Nanobody mutations at a helical surface of DivIVA

The target is the cell division protein DivIVA from Bacillales.

Target sequence: MEKKYFTVEEANNLLPELKRELAALKRLKIQFSEHYDQIEQHKKTLLYRHKTKVDEDIIFKKEARMEFMEMEAQTFILNLKALGVEIKNVDAGLIDFPARINDQEVLLCWKEGEEEVSFYHSHKGGFSTREPIQKLMKESDEG

Starting nanobody: QVQLQESGGGLVQPGGSLRLSCAASGTTYRPYFMGWYRQAPGKERELVASIFGVFTIEYAESVEGRFTISRDNVKNTLYLQMNSLKPEDTAMYYCRDRDTDSWGQGTQVTVSS

Predicted complex (target, then binder):
Amino acid sequence: MEKKYFTVEEANNLLPELKRELAALKRLKIQFSEHYDQIEQHKKTLLYRHKTKVDEDIIFKKEARMEFMEMEAQTFILNLKALGVEIKNVDAGLIDFPARINDQEVLLCWKEGEEEVSFYHSHKGGFSTREPIQKLMKESDEG
Amino acid sequence: QVQLQESGGGLVQPGGSLRLSCAASGTTYRPYFMGWYRQAPGKERELVASIFGVFTIEYAESVEGRFTISRDNVKNTLYLQMNSLKPEDTAMYYCRDRDTDSWGQGTQVTVSS
Repeated sequence: MEKKYFTVEEANNLLPELKRELAALKRLKIQFSEHYDQIEQHKKTLLYRHKTKVDEDIIFKKEARMEFMEMEAQTFILNLKALGVEIKNVDAGLIDFPARINDQEVLLCWKEGEEEVSFYHSHKGGFSTREPIQKLMKESDEG
Repeated sequence: QVQLQESGGGLVQPGGSLRLSCAASGTTYRPYFMGWYRQAPGKERELVASIFGVFTIEYAESVEGRFTISRDNVKNTLYLQMNSLKPEDTAMYYCRDRDTDSWGQGTQVTVSS
């Protein structure tokens, strides 16, 4: 976890860049998954027939492409980490932002498709236990 | 068919650390989609951590921050670094290759005083 703490405004200002990086990473994951499925299906046929040099070439080339895709994906992952955010789930587009509000360390929680950062949860919680940020502010008014 | 062999379990005191290893072998040399699961007596087997290439690493909420999954593609070995171990981490730990729906035999982790 990076030690940067975000305000709600800072987190919201990052959303356009996060959307671009997530979209790129998702496209690479889809391509990687497609190559993975093709290789695995090809290898399964080789359980029932003799492998040829053509088979070896095909598998080698697809594996090399998968390695290249992972190198590209690592760039996007490093870019996201350098922003100080936590990637919780690429497929669902779940991003957490470390924050400190009312002297409490929390995670601001954003899901792709939401217009703005509006929720938080504790370090022990997650998406299913997230609450509106307003609840945290109201607790300080009562105190 | 892929063969999975876990190692690294044992008895450790609370707060201690262990590193589990899962060596993969067979005609498929690059398992891309793997995970660690655990099962305590009388409980359902649960996911501890999983990895799919560099794209997705997931942890159970109860172990996040304490456990780290990683893999060595050259050795075809999956690792689980377990730090700050608690008695509730006591379980049989299994490696799973989701590519072939294969499981290892398991390695026992026991955390007690």

The site is helical and includes hydrophobic target residues such as Leu25, Phe32 and Ile77, alongside charged ones such as Lys29, Glu67 and Glu70. Numbering is sequential along each chain and follows no antibody scheme. All structures and effects come from computation, with no experimental measurement. Each design mutates the incumbent, the best nanobody so far.

Problem. In the starting nanobody, CDR2 Gly53 grazes target Phe32 and Glu70, CDR2 Glu58 has no stable partner, and CDR3 Asp99 packs against and hydrogen-bonds to target Tyr36. What does p.Gly53Leu/p.Glu58Tyr/p.Asp99Ile do?

Solution. Predicted affinity is lower, and no reliable pose emerges. Crowding at position 53 or loss of the hydrogen bond could contribute, but the mutations cannot be separated.

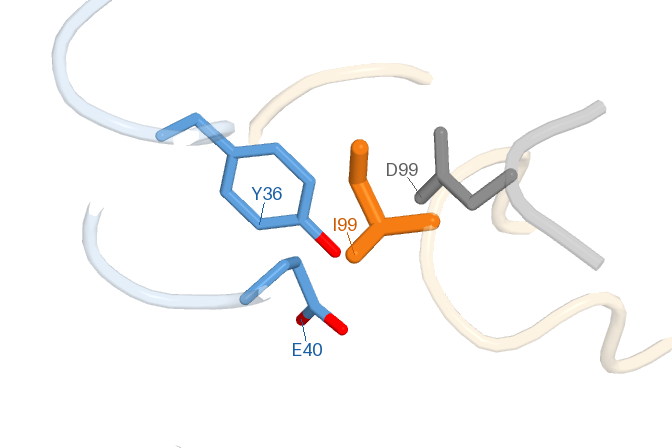
Binder p.Asp99Ile beside target Tyr36 and Glu40, with the old side chain gray, the new orange and target residues blue. These views use one predicted model apiece and draw its polar contacts as dashes; the text goes by what most predictions agree on, which may be fewer bonds.

Problem. CDR1 Arg30 forms a salt bridge with target Glu67. How does p.Arg30Tyr fare?

Solution. It scores about the same, so the incumbent stays. The tyrosine finds no lasting contact, but binder Thr56 gains a hydrogen bond to target Asp91, perhaps offsetting the lost bridge.

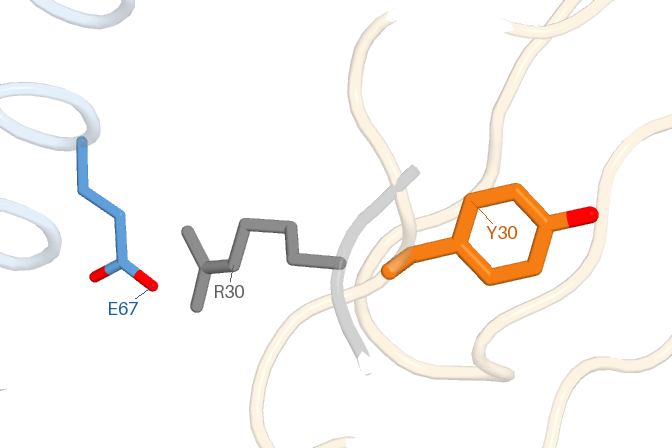
Binder p.Arg30Tyr beside target Glu67.

Problem. CDR2 Phe55 nestles among target Leu25, Leu28, Lys29, Phe32 and Ala73. What follows from p.Phe55Gln?

Solution. This is a poorer predicted binder, with an uncertain placement. A polar amide probably cannot replace the ring in these largely hydrophobic surroundings.

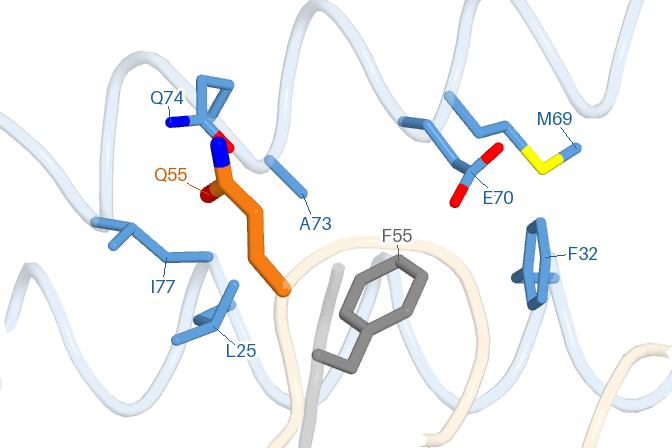
Binder p.Phe55Gln, overlaid on the earlier pose, near target Leu25, Phe32, Ala73 and Ile77.

Problem. Binder Gly53 only brushes target Phe32 and Glu70. What about p.Gly53Ala?

Solution. The design is predicted to bind more tightly and becomes the incumbent. Ala53 rests against target Phe32, suggesting that its methyl fills a small gap. Binder Thr56 gains a hydrogen bond to target Asp91, while binder Phe52 loses contact with target Ser33.

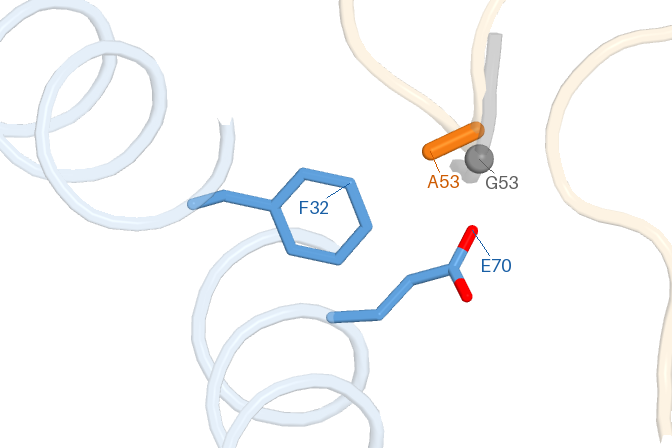
Binder p.Gly53Ala beside target Phe32 and Glu70.

Problem. CDR2 Thr56 now hydrogen-bonds to target Asp91. How does p.Thr56Ser compare?

Solution. Predicted affinity is essentially unchanged, and threonine stays. Serine bonds to target Lys29 and Asp91, so the shared hydroxyl may matter more than threonine's methyl.

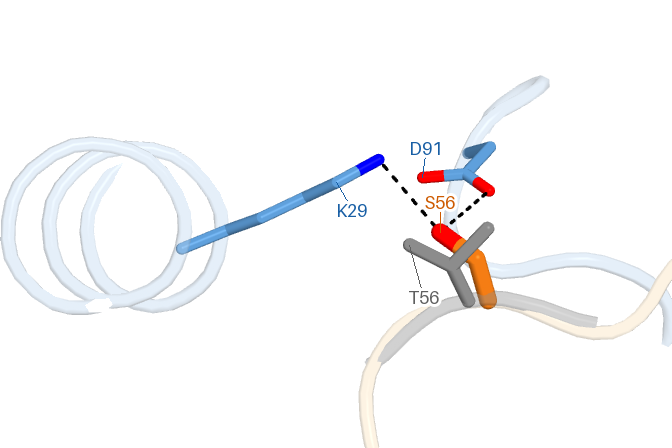
Binder p.Thr56Ser beside target Lys29 and Asp91.

Problem. CDR1 Phe33 skims target Tyr36, CDR2 Phe52 lies against target Phe32 and Tyr36, and binder Phe55 meets target Leu28, Lys29, Phe32 and Ala73. What does p.Phe33Leu/p.Phe52Asp/p.Phe55Val do?

Solution. It is far inferior by the score and lacks a dependable pose. Removing three rings while adding a charge probably disrupts hydrophobic packing, though each mutation's share is unknown.

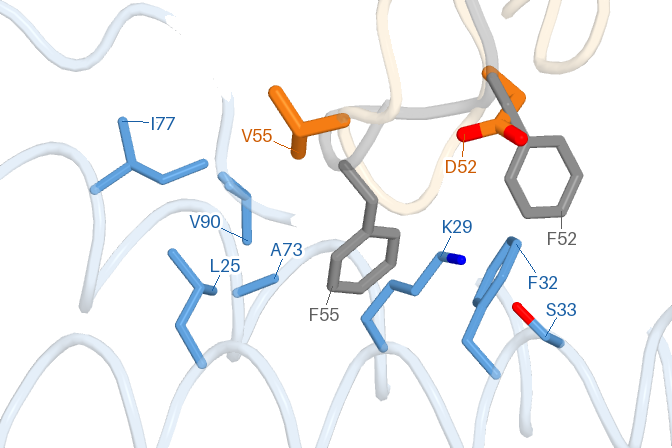
Binder p.Phe52Asp/p.Phe55Val, overlaid on the earlier pose, near target Leu25, Lys29, Phe32 and Ala73.

Problem. Binder Arg30 now lightly touches target Glu70, binder Phe55 occupies its hydrophobic patch, and CDR2 Ile57 grazes target Asn89. How does p.Arg30Trp/p.Phe55Tyr/p.Ile57Met fare?

Solution. Predicted affinity is much lower, with no trustworthy placement. Burying a hydroxyl at position 55 is a plausible cost, but the other mutations may also contribute.

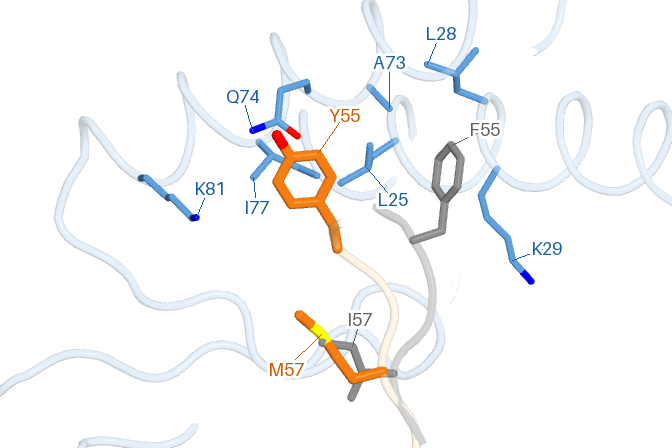
Binder p.Phe55Tyr/p.Ile57Met, overlaid on the earlier pose, near target Leu25, Leu28, Lys29 and Ala73.

Problem. CDR2 Val54 contacts target Glu70 and Ile77, and its backbone hydrogen-bonds to that glutamate. What follows from p.Val54His?

Solution. The mutation is predicted to weaken binding greatly. No convincing pose results; the larger, more polar ring may not fit where valine sits close to the helix.

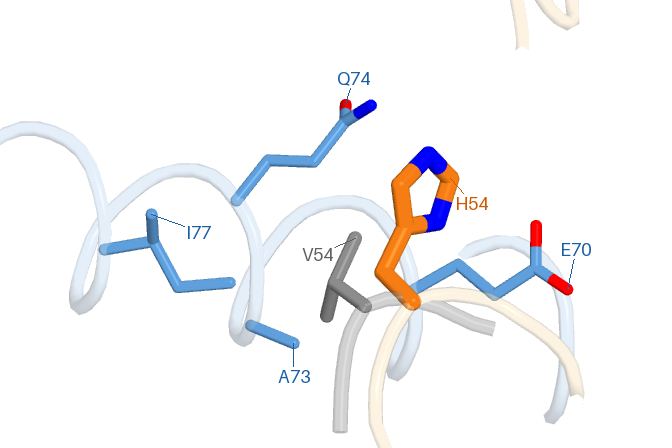
Binder p.Val54His beside target Glu70, Ala73, Gln74 and Ile77.

Problem. CDR3 Asp99 hydrogen-bonds to target Tyr36. What does p.Asp99Gly do?

Solution. It is superior by the score and is carried forward. Gly99 bonds to the same tyrosine through its backbone, and binder Tyr29 and Arg30 gain packing against target Glu63 and Glu67, respectively. Added flexibility, or removing a negative charge near target Glu40, may let the loops settle.

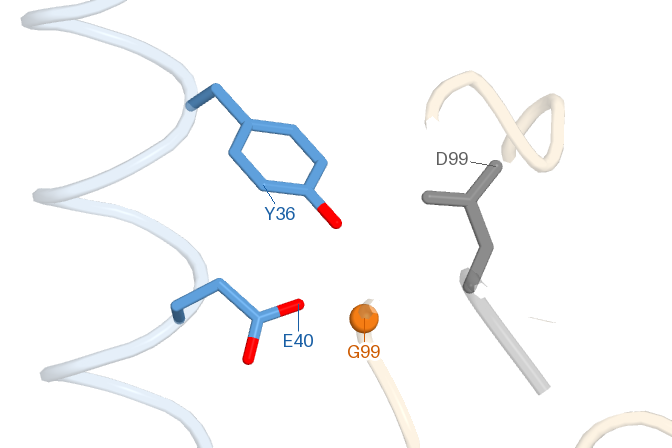
Binder p.Asp99Gly beside target Tyr36 and Glu40.

Problem. Binder Phe55 sits against target Leu25, Leu28, Lys29, Phe32 and Ala73. How does p.Phe55Asp compare?

Solution. The design is predicted to bind far more weakly and cannot be placed reliably. Aspartate likely forfeits the ring's packing and is costly to strip of water, even near a lysine.

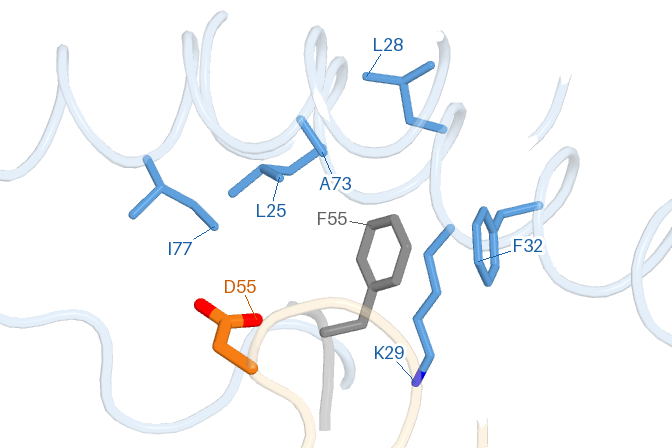
Binder p.Phe55Asp, overlaid on the earlier pose, near target Leu25, Leu28, Lys29 and Phe32.

Problem. In CDR1, Thr28 brushes target Glu63, while binder Tyr29 contacts target Lys43 and Glu63, and binder Tyr32 covers target Phe32, Tyr36, Met66 and Glu70. What about p.Thr28Arg/p.Tyr29Ser/p.Tyr32Lys?

Solution. The score is about level, so the incumbent stands. Binder Arg28 has no steady partner, and binder Ser29 still meets target Glu63. Binder Lys32 retains packing against target Phe32 and Tyr36 and forms salt bridges with target Glu67 and Glu70. These may balance lost packing, including that of binder Arg30 against target Glu67.

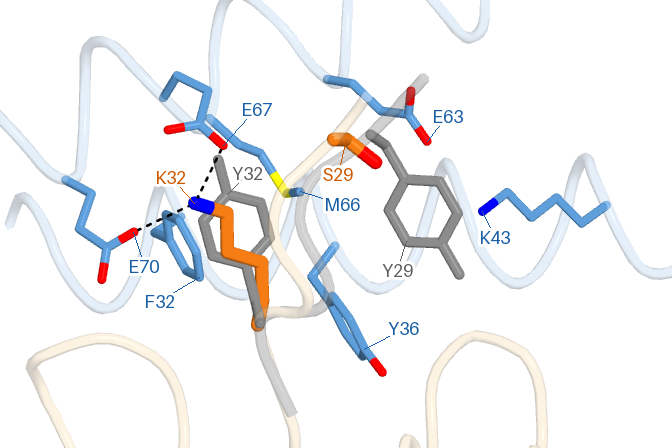
Binder p.Tyr29Ser/p.Tyr32Lys beside target Phe32, Tyr36, Glu63, Glu67 and Glu70.

Problem. CDR2 Ala53 leans on target Phe32. What follows from p.Ala53Asp?

Solution. It is a much poorer predicted binder, without a reliable pose. A carboxylate probably suits neither the tight space beside that ring nor nearby target Glu70.

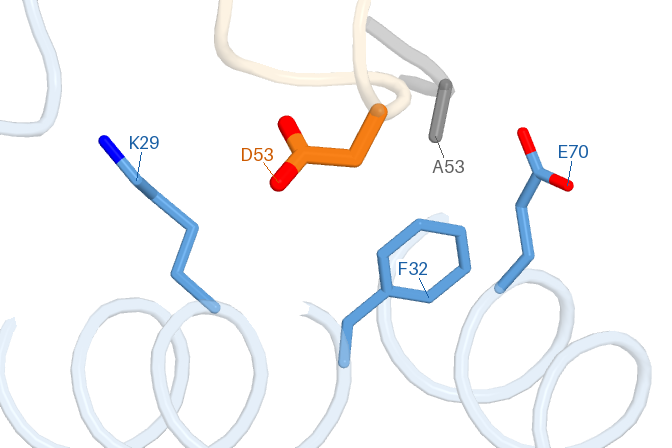
Binder p.Ala53Asp beside target Lys29, Phe32 and Glu70.

Problem. CDR2 Phe52 spans target Phe32, Ser33 and Tyr36. How does p.Phe52Ile fare?

Solution. Predicted affinity is lower. Isoleucine contacts target Lys29 instead, while binder Phe33 and Val54 pick up target Phe32 and Ala73, respectively. A branched side chain apparently covers this aromatic surface less well than a flat ring.

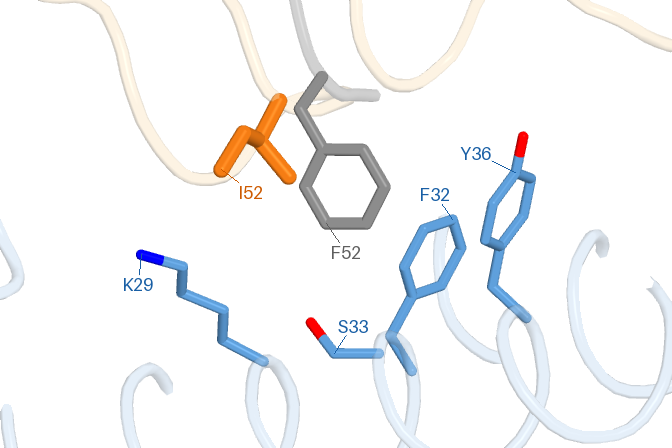
Binder p.Phe52Ile beside target Lys29, Phe32, Ser33 and Tyr36.

Problem. CDR1 Thr28 and CDR3 Arg98 and Thr100 make glancing contact with target Glu63, Tyr36 and Glu40, respectively. What does p.Thr28Ile/p.Arg98Glu/p.Thr100Ser do?

Solution. Together they are predicted to strengthen binding, and all are kept. The new residues touch the target faintly at most, so their own contacts do not explain the gain. Binder Thr27 gains a backbone hydrogen bond to target Lys43, binder Tyr29 hydrogen-bonds to target Glu67, and binder Val54 reaches target Ala73. This suggests an indirect loop adjustment, attributable to no single mutation.

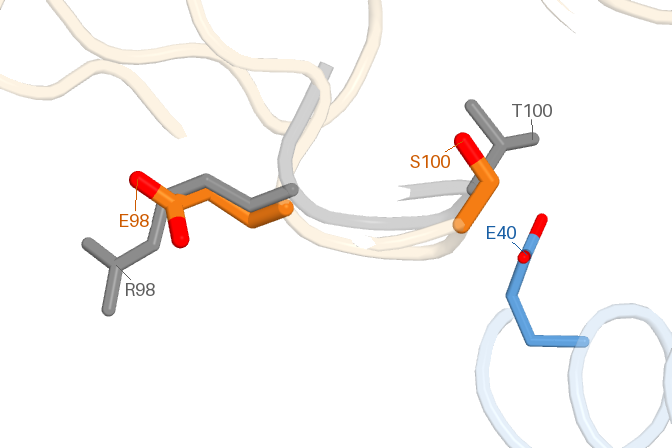
Binder p.Arg98Glu/p.Thr100Ser beside target Glu40.

Problem. Binder Phe55 still contacts target Leu25, Leu28, Lys29, Phe32 and Ala73. How does p.Phe55His compare?

Solution. By the score it is far inferior, and its placement is uncertain. Aromaticity alone seems insufficient: like glutamine and aspartate, histidine is probably too polar here.

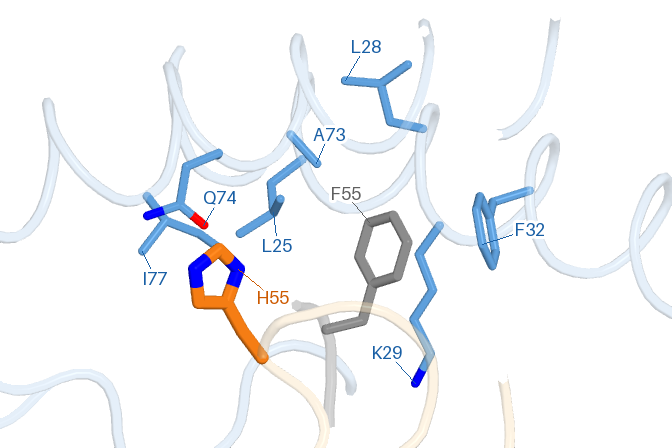
Binder p.Phe55His, overlaid on the earlier pose, near target Leu25, Leu28, Phe32 and Ala73.

The best design overall carries p.Thr28Ile/p.Gly53Ala/p.Arg98Glu/p.Asp99Gly/p.Thr100Ser. It is a far better predicted binder than the start, although its modelled interface is only moderately confident.

Final sequence: QVQLQESGGGLVQPGGSLRLSCAASGTIYRPYFMGWYRQAPGKERELVASIFAVFTIEYAESVEGRFTISRDNVKNTLYLQMNSLKPEDTAMYYCRDEGSDSWGQGTQVTVSS

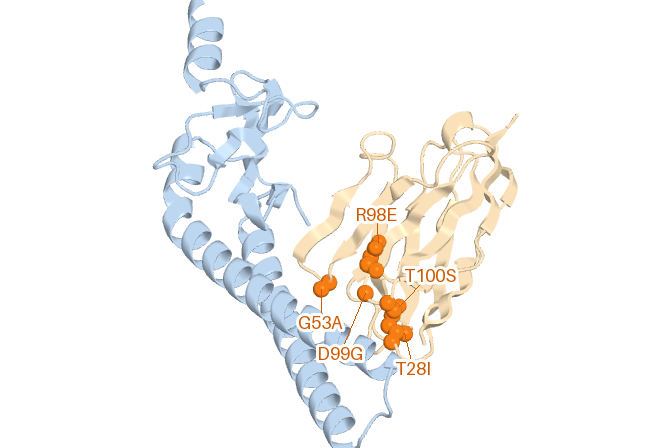
The final complex, with the target pale blue, the binder pale orange and side chains that differ from the start as orange spheres.

Against this target, the predictions favor a hydrophobic CDR2 core: phenylalanine at 52 over target Phe32 and Tyr36, a small alanine at 53, a compact valine at 54 with its backbone bonded to target Glu70, and phenylalanine at 55 against the target leucines. Either threonine or serine serves at binder position 56.

Around that core, they favor glycine at binder position 99, bonded through its backbone to target Tyr36. CDR1 supplies packing and polar partners for the target glutamates and appears more tolerant, accepting tyrosine at 30 or, alongside other mutations, lysine at 32. The predictions argue against polar or charged replacements at binder position 55, aspartate at 53, histidine at 54 and loss of the ring at 52.